# An antibody Fv against a bacterial translation elongation factor-like protein

The binder, an antibody Fv, covers a surface of strands and loops on a bacterial translation elongation factor-like protein, where small nonpolar patches lie among acidic and basic side chains. All structures and binding outcomes described here are computed rather than measured.

Target sequence: MGCVTHYFGGVEVAIVKLNKTVKVGDEACFRGHTTDFCQTIDSMQFDHQPIVSAQKGKEVGIKVKEKVREGDGVFAKA

Starting design: VH: QVQLVQSGAEVKKPGASVKVSCKAFGYNFLLQAIHWVRQAPGQGLEWVGWIIPEIDNTRYAQKFQGRVTMTRDTSISTAYMELSRLRSDDTAVYYCARAMLEALRILDSWGQGTMVTVSS VL: DIQMTQSPSSVSASVGDRVTIACQASQYISNYLNWYQQRPGKAPQLLIYKASTLQSGVPSRFSGSGSGTDFTLTINSLQPEDFATYYCQQDYSSSLTFGGGTKLEIK

The two are predicted to dock like this:
């Protein structure tokens, strides 16, 4: 799905650079050195506006239930 | 004002299907999920599933997989839940509810409910 | 699935009393816990989300607390309109699960 490029801890939002189309409601798994969890994508934002889908190449804001770090991978749940 | 208005009560025989409608007012119907939650008489709340209207993306509780279909008509801002192969323990009030814009599973507005009675 | 256990199942109280209602998750859910109020014959209404945030229009006599697995709803100085059934609901996992409800009755 993509890679985490930034994390805003105050609002619990990960910025993810997408490498495929992603939709609200998809399952996503975040993996990195200190990161290992899965969640439903409950919301997405682009340019501070709510969206329900985004194509590859976009950087989108995704609300996350646990802390993530720059460089963490984002994967579709198998 | 945000409002969800549901279709009227239904009486069905076992084995039939029912389709309940939920018309949305006062917000952008496309962006916010619609959930369906049921309540059997004297019982608690049970989640059935959700639909995201713009992208027709759905998720159903495992208990209802294969028996429930959630659809929508975006031109009239209306969501639908169809439940097939009805049995007496499907007797319940069925609610539609809207999720918050930034939270797929926080239900901030509810329809009035639709009583579905399944009896011979 | 995450089971939500509410206690007590019912409580009797008088106008002006303080009441607490407990909700326990079968596993860690952080603060992803919401509370709903259902008055007799009416649809549920969102009261509190993210464990402690009051929904717009909810009186300040309602408060929520907790994190992890143990949560409480507190109602200070009960009013006649507060006699209802209260449900907790987790939104940490991909499905939604509700507690069994707590019925608050007038003494």
């Amino acid at each position: 799905m993509g890679c985490v490029t930034h994390y805003f801890g105050g609002v619990e939002v990960a910025i993810v650079k997408l490498n495929k189309t992603v939709k609200v409601g998809d399952e996503a798994c975040f993996r990195g050195h200190t990161t290992d969890f899965c969640q439903t994508i409950d919301s997405m934002q682009f340019d501070h506006q709510p969206i329900v889908s985004a194509q590859k190449g976009k950087e989108v804001g995704i609300k996350v239930k646990e802390k993530v770090r720059e460089g963490d991978g984002v994967f579709a749940k198998a | 004002q945000v409002q969800l208005v549901q279709s009227g009560a239904e009486v069905k025989k076992p084995g039939a299907s029912v389709k309940v409608s939920c018309k949305a007012f006062g917000y952008n119907f496309l962006l916010q999920a619609i959930h369906w939650v049921r309540q059997a008489p004297g019982q608690g709340l049970e989640w059935v599933g959700w639909i995201i209207p713009e992208i027709d993306n759905t998720r159903y509780a495992q208990k209802f997989q294969g028996r429930v279909t959630m659809t929508r008509d975006t031109s009239i801002s209306t969501a639908y839940m169809e439940l097939s192969r009805l049995r007496s323990d499907d007797t319940a009030v069925y609610y539609c509810a809207r999720a918050m814009l930034e939270a797929l599973r926080i239900l901030d507005s509810w329809g009035q409910g639709t009583m579905v009675t399944v009896s011979s | 699935d995450i089971q939500m256990t509410q206690s007590p199942s019912s409580v009797s109280a008088s106008v002006g009393d303080r009441v607490t209602i407990a909700c326990q998750a079968s596993q860690y859910i952080s603060n992803y816990l919401n509370w709903y109020q259902q008055r007799p014959g009416k649809a549920p209404q969102l009261l509190i989300y993210k464990a402690s945030t009051l929904q717009s229009g909810v009186p300040s006599r309602f408060s929520g607390s907790g994190s992890g697995t143990d949560f409480t709803l507190t109602i200070n100085s009960l009013q006649p309109e507060d006699f209802a059934t209260y449900y907790c609901q987790q939104d940490y996992s991909s499905s939604l699960t509700f507690g069994g409800g707590t019925k608050l009755e007038i003494k």

Binder residues are marked HC (heavy chain) or LC (light chain), and unmarked residues belong to the target. Numbering is sequential along each chain and follows no antibody scheme. Each variant is made from, and compared with, the best design so far.

Variant 1. HC A99P and HC R105S alter CDR-H3, where the alanine has no steady target contact and the arginine forms a salt bridge with Asp42. Once both are made, the binder is predicted to grip more loosely. No reliable pose emerges; the missing charge or proline's backbone constraint could be responsible.

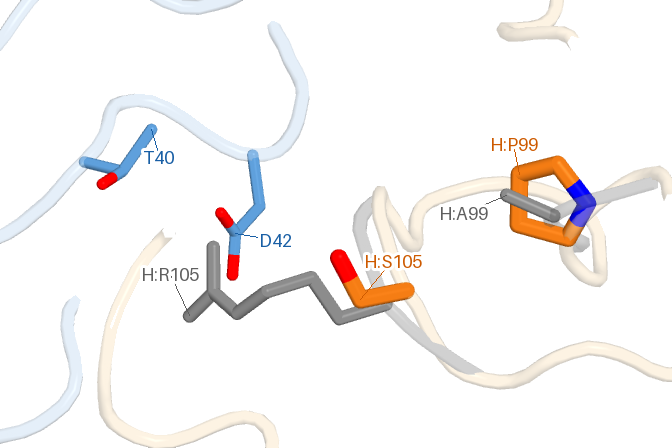
HC R105S and HC A99P, with old side chains gray, new ones orange, and target Thr40 and Asp42 blue. Throughout, dashed lines are the polar contacts of just the one model drawn; some don't hold up in repeat predictions, and the text doesn't count them.

Variant 2. HC R59S replaces a CDR-H2 arginine that pairs with Glu27 and hydrogen-bonds to the Gly25 backbone. The predicted effect is a large impairment. The binder cannot be placed with confidence, but serine is uncharged and probably too short to reach either partner.

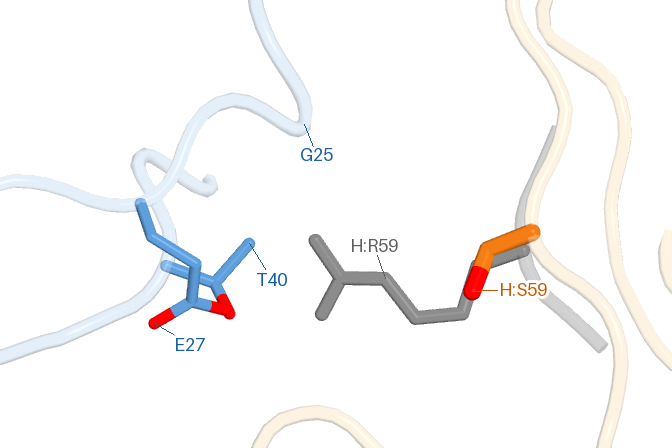
HC R59S with target Gly25, Glu27 and Thr40.

Variant 3. LC Y92Q replaces a CDR-L3 tyrosine that lies against Lys65, bonds to it through the backbone, and hydrogen-bonds to Glu66. Predicted binding worsens. The new pose is uncertain, though glutamine plausibly supports the lysine's long side chain less well than a ring does.

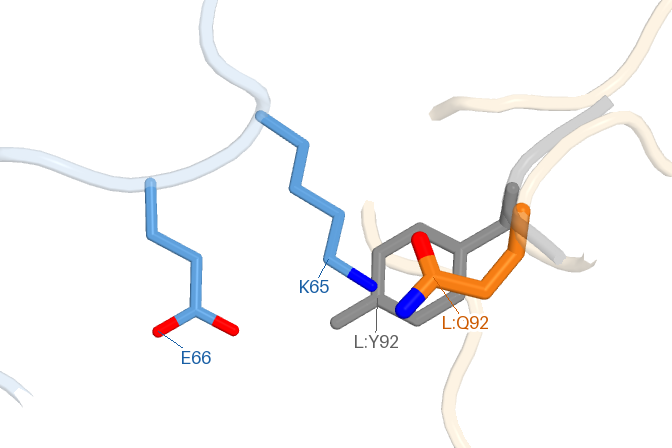
LC Y92Q with target Lys65 and Glu66.

Variant 4. HC E102L replaces a CDR-H3 glutamate that hydrogen-bonds to Gln45. If leucine is introduced, the computed verdict is improvement, and it is carried forward. It rests against Ser43, Gln45 and Pro50, suggesting that this uncharged patch rewards nonpolar packing over a carboxylate's hydrogen bond.

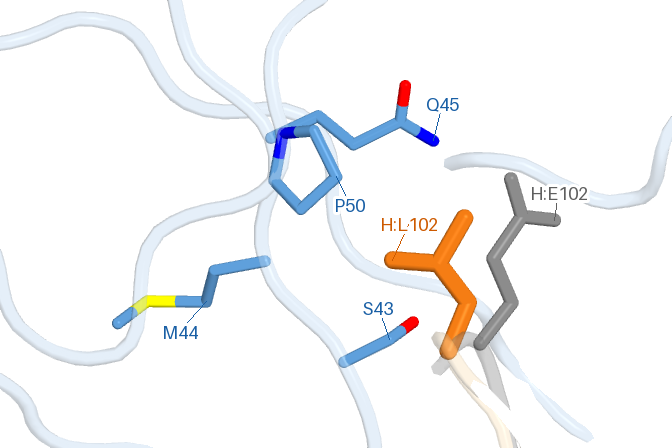
HC E102L with target Ser43, Gln45 and Pro50.

Variant 5. HC E54F replaces a CDR-H2 glutamate lying against the target's Val52. The change decreases predicted affinity. Phenylalanine touches the same valine and finds no new partner, so the contacts leave the loss unexplained.

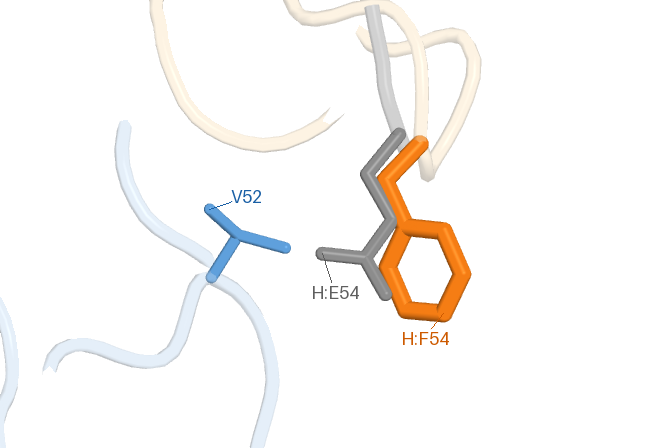
HC E54F with target Val52.

Variant 6. HC L30V, HC I52M, HC L102Q and LC S94N come together. HC Leu30 in CDR-H1 grazes the target's Val52, while HC Ile52 in CDR-H2 meets that valine and Val24. HC Leu102 covers Ser43, Gln45 and Pro50, and LC Ser94 in CDR-L3 brushes Glu27 and Thr40. With all four made, the modelled grip is far looser. No dependable pose results, and no single replacement can be blamed.

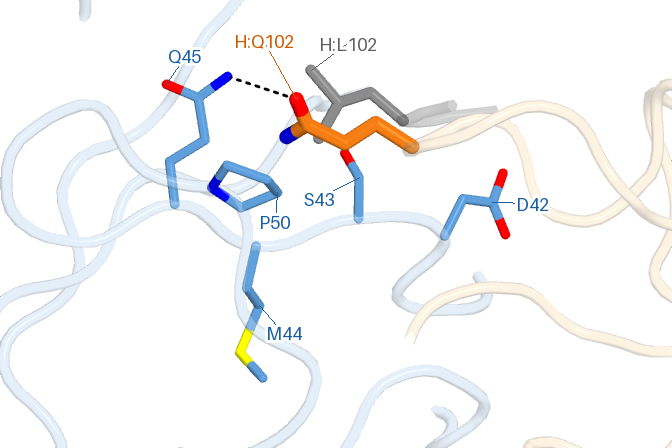
HC L102Q with target Ser43, Gln45 and Pro50.

Variant 7. HC A99T and HC L102D replace the CDR-H3 alanine without a steady partner and the leucine on the Pro50 patch. A large impairment is predicted. Threonine also lacks a partner, while aspartate touches Ser43 and hydrogen-bonds to Gln45 but leaves Pro50. Lost nonpolar packing may contribute.

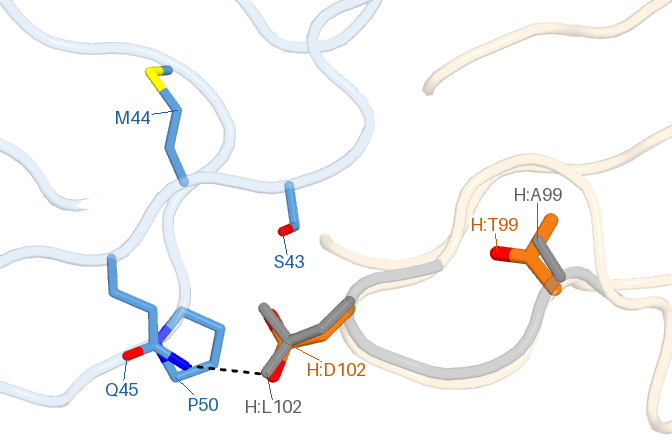
HC L102D and HC A99T with target Ser43, Gln45 and Pro50.

Variant 8. HC I52V and HC E54G shrink two CDR-H2 residues that touch the target's Val52, the isoleucine also meeting Val24. Predicted binding improves, and both are kept. HC Val52 rests on the target's Val52, which the glycine only grazes, and HC Leu104 gains a backbone-to-backbone hydrogen bond with Asp42. Less bulk may let the loops settle better.

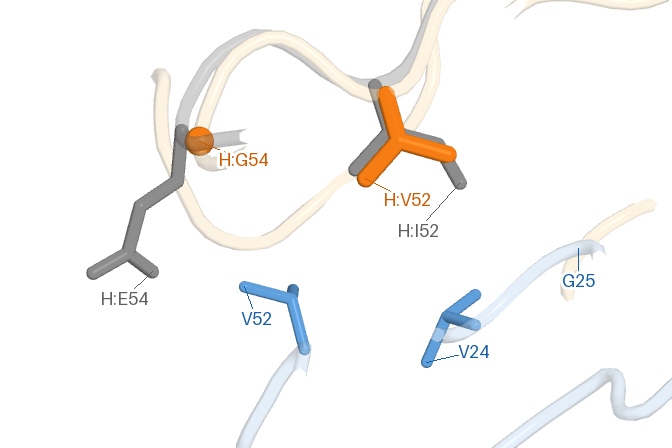
HC I52V and HC E54G with target Val24, Gly25 and Val52.

Variant 9. HC N57E replaces a CDR-H2 asparagine that hydrogen-bonds to the Val24 backbone. With glutamate introduced, the computed verdict is severe impairment. The pose is unresolved, but glutamate's side chain cannot donate a hydrogen bond and may be repelled by nearby Asp26.

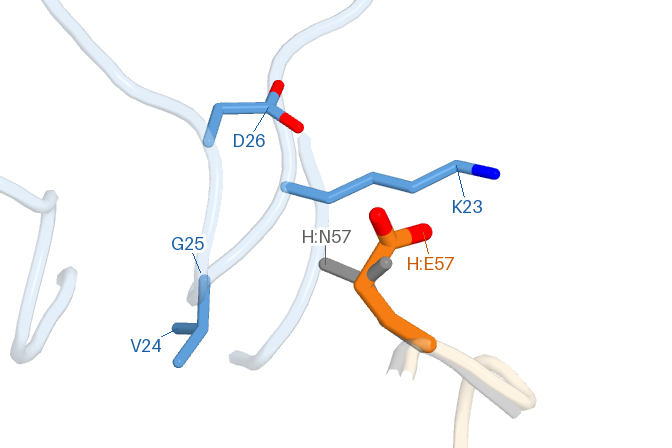
HC N57E with target Val24, Gly25 and Asp26.

Variant 10. HC L31W enlarges a CDR-H1 leucine that brushes the target's Pro50 and Val52, and HC L102Y enlarges the one on Ser43, Gln45 and Pro50. Together they greatly decrease predicted affinity. Tryptophan meets Pro50 and tyrosine keeps leucine's partners, but the backbone hydrogen bonds from HC Leu104 to Asp42 and LC Tyr92 to Lys65 disappear. The rings may prop the interface apart.

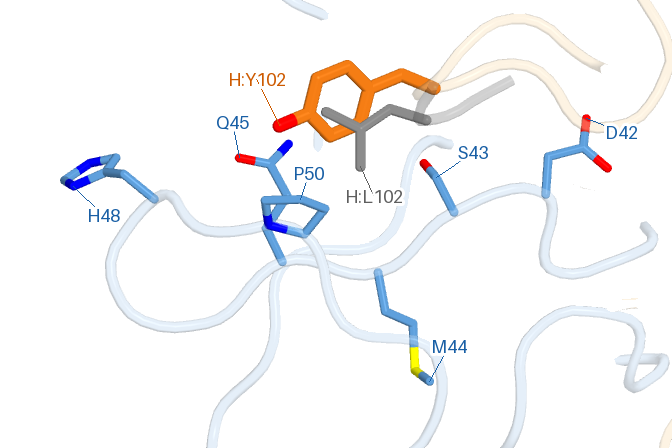
HC L102Y with target Ser43, Gln45, His48 and Pro50.

Variant 11. HC L104R replaces the CDR-H3 leucine that lies against Asp42 and shares a backbone hydrogen bond with it. Once it is made, the binder is expected to hold more loosely. Arginine trades those contacts for a salt bridge to Asp42. HC Val52 shifts from the target's Val52 to Val24, HC Ile55 also reaches Val24, HC Arg105 bonds to Thr40, and HC Leu102 leaves Ser43. The rearrangement apparently costs more than it returns.

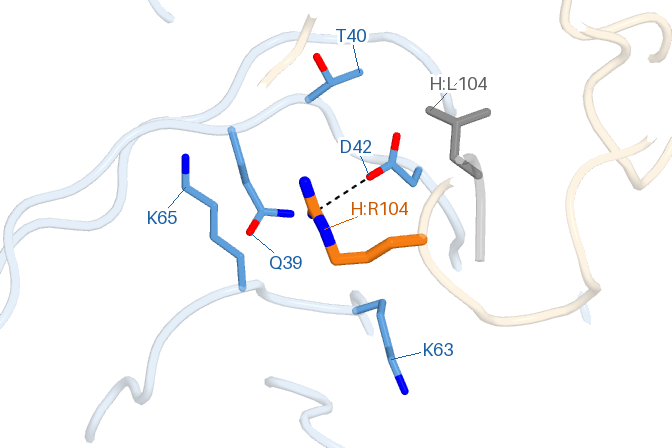
HC L104R with target Thr40, Asp42 and Lys63, the old binder laid onto the new pose.

Variant 12. HC I55F replaces a CDR-H2 isoleucine resting on the target's Lys23 and Val52. The prediction is impaired binding. Phenylalanine keeps Lys23 but exchanges the valine for Ser53, so the ring may be too large for the original nonpolar contact.

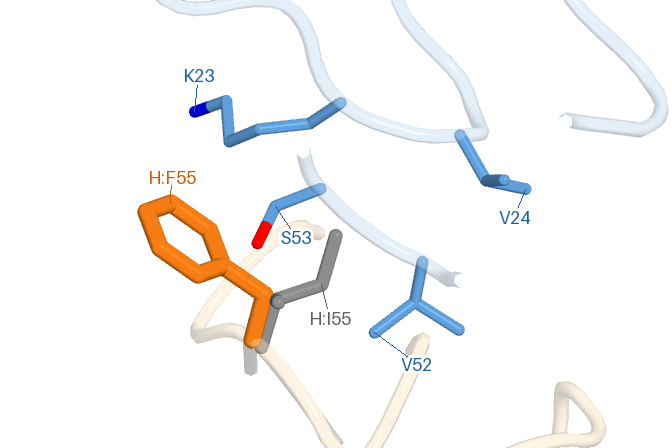
HC I55F with target Lys23, Val52 and Ser53.

Variant 13. HC L102D, now alone, replaces the leucine covering Ser43, Gln45 and Pro50. Modelled binding worsens. Aspartate forms a salt bridge with Lys63 instead, and HC Leu104 loses its backbone bond to Asp42. The charge pair seems a poor substitute for covering the patch.

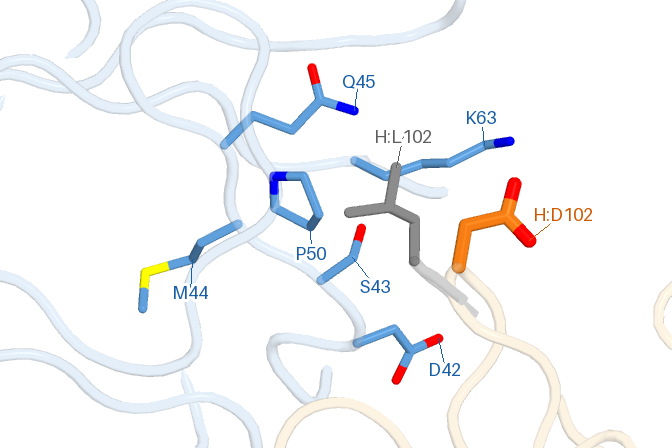
HC L102D with target Gln45, Pro50 and Lys63.

Variant 14. HC V52I reverts the residue touching the target's Val52, and LC S93G replaces a CDR-L3 serine with no steady contact. If both are introduced, the computed verdict is little change, and neither is kept. Isoleucine adds Val24, while glycine finds no partner. This hints, without isolating it, that HC E54G mattered more in variant 8.

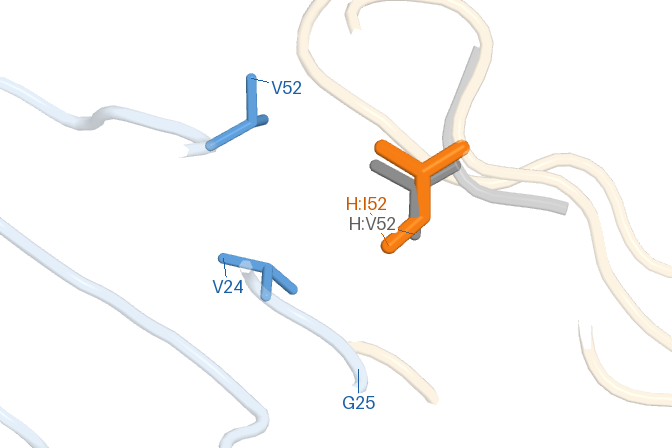
HC V52I with target Val24, Gly25 and Val52.

Variant 15. LC Y32N replaces a CDR-L1 tyrosine lying against Lys65. The change leaves predicted affinity about the same and is not retained. Asparagine makes no lasting contact, suggesting that this ring contributes little.

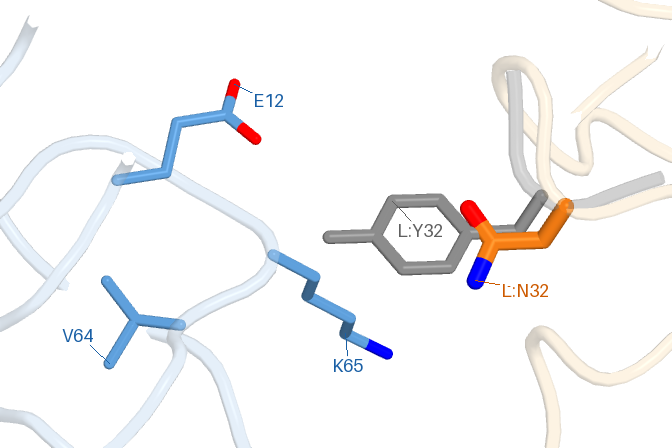
LC Y32N with target Glu12, Val64 and Lys65.

Variant 16. HC I55V shortens the isoleucine on the target's Lys23 and Val52. Once it is made, the predicted grip tightens, and valine is carried forward. Both contacts survive, HC Asn57 gains a hydrogen bond to Asp26, and HC Val52 moves from the target's Val52 to Val24. A better seating of CDR-H2 may outweigh the accompanying loss of HC Leu104's backbone bond to Asp42.

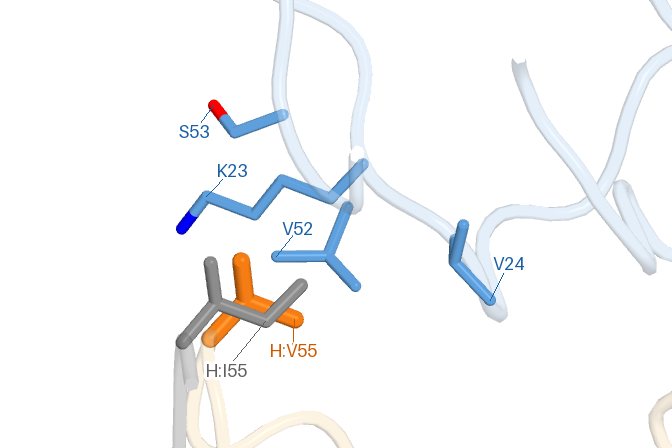
HC I55V with target Lys23, Val24 and Val52.

Variant 17. HC W50N replaces a CDR-H2 tryptophan lying on Gly25. The expected effect on binding is a large impairment. Asparagine has no steady contact, although HC Leu31 now meets Pro50. Glycine leaves the target's backbone exposed, which probably suits a broad, flat ring.

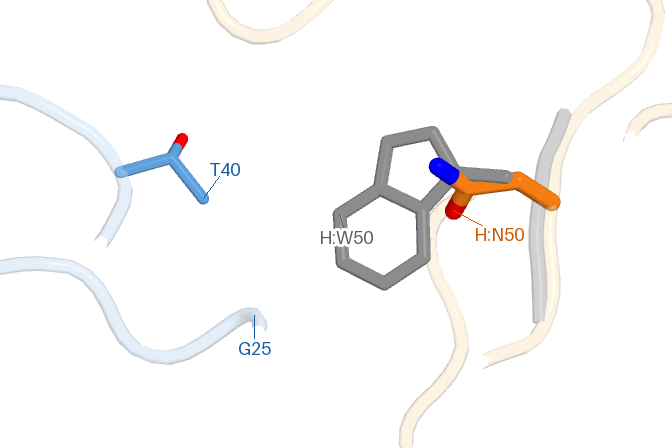
HC W50N with target Gly25 and Thr40.

Variant 18. HC N57K, HC A99I, HC L104S and LC Y32K come together. The asparagine touches Gly25 and bonds to Asp26 and the Val24 backbone, the alanine has no steady partner, the leucine meets Thr40 and Asp42, and the tyrosine meets Lys65. The set increases predicted affinity and is kept. HC Lys57 and LC Lys32 retain Gly25 and Lys65 while forming salt bridges with Asp26 and Glu12, respectively. HC Ile99 grazes Asp42, and HC Ser104 brushes Asp42 and Lys63. Elsewhere, the HC Ala103 backbone bonds to Ser43, HC Leu31 meets Pro50, HC Arg105 settles against Asp42, and HC Leu102 leaves Ser43. The new charge pairs plausibly help, but no replacement is isolated.

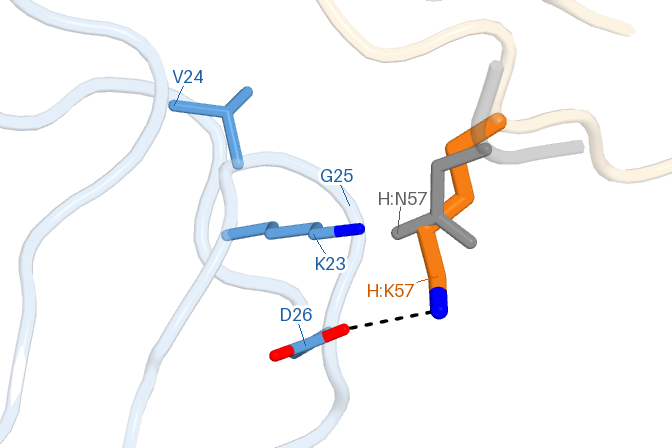
HC N57K with target Val24, Gly25 and Asp26.

The best design overall is variant 18, which carries HC I52V, E54G, I55V, N57K, A99I, E102L and L104S, plus LC Y32K. It is predicted to bind far better than the starting design, with a confidently modelled interface.

Final design: VH: QVQLVQSGAEVKKPGASVKVSCKAFGYNFLLQAIHWVRQAPGQGLEWVGWIVPGVDKTRYAQKFQGRVTMTRDTSISTAYMELSRLRSDDTAVYYCARIMLLASRILDSWGQGTMVTVSS VL: DIQMTQSPSSVSASVGDRVTIACQASQYISNKLNWYQQRPGKAPQLLIYKASTLQSGVPSRFSGSGSGTDFTLTINSLQPEDFATYYCQQDYSSSLTFGGGTKLEIK

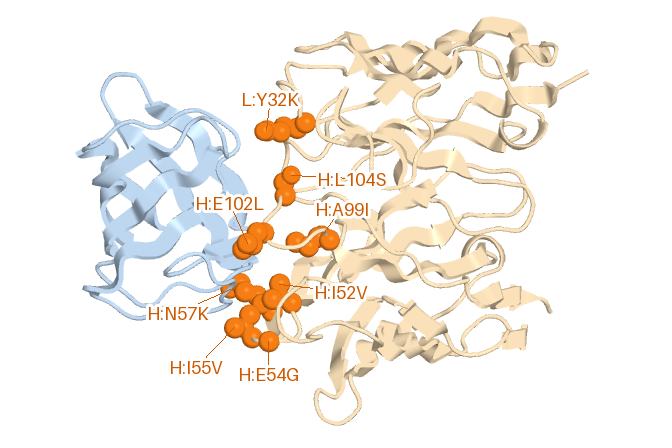
The final complex, with the target pale blue, the binder pale orange, and side chains that differ from the start as orange spheres.

The predictions favor a binder anchored by HC Trp50 over Gly25, HC Arg59 against Glu27, and LC Tyr92 along Lys65 and Glu66. The nonpolar patches suit modest aliphatic side chains: HC Leu102 on Gln45 and Pro50, and HC Val55 on the target's Lys23 and Val52. Combined replacements also support a small HC Gly54 and positive charges facing the target's acids, with HC Lys57 at Asp26, HC Arg105 at Asp42 and LC Lys32 at Glu12. The predictions disfavor acids at HC 57 and HC 102, phenylalanine at HC 54 or HC 55, and large rings at HC 31 and HC 102 together. They also argue against a salt bridge that displaces existing packing, as with arginine at HC 104.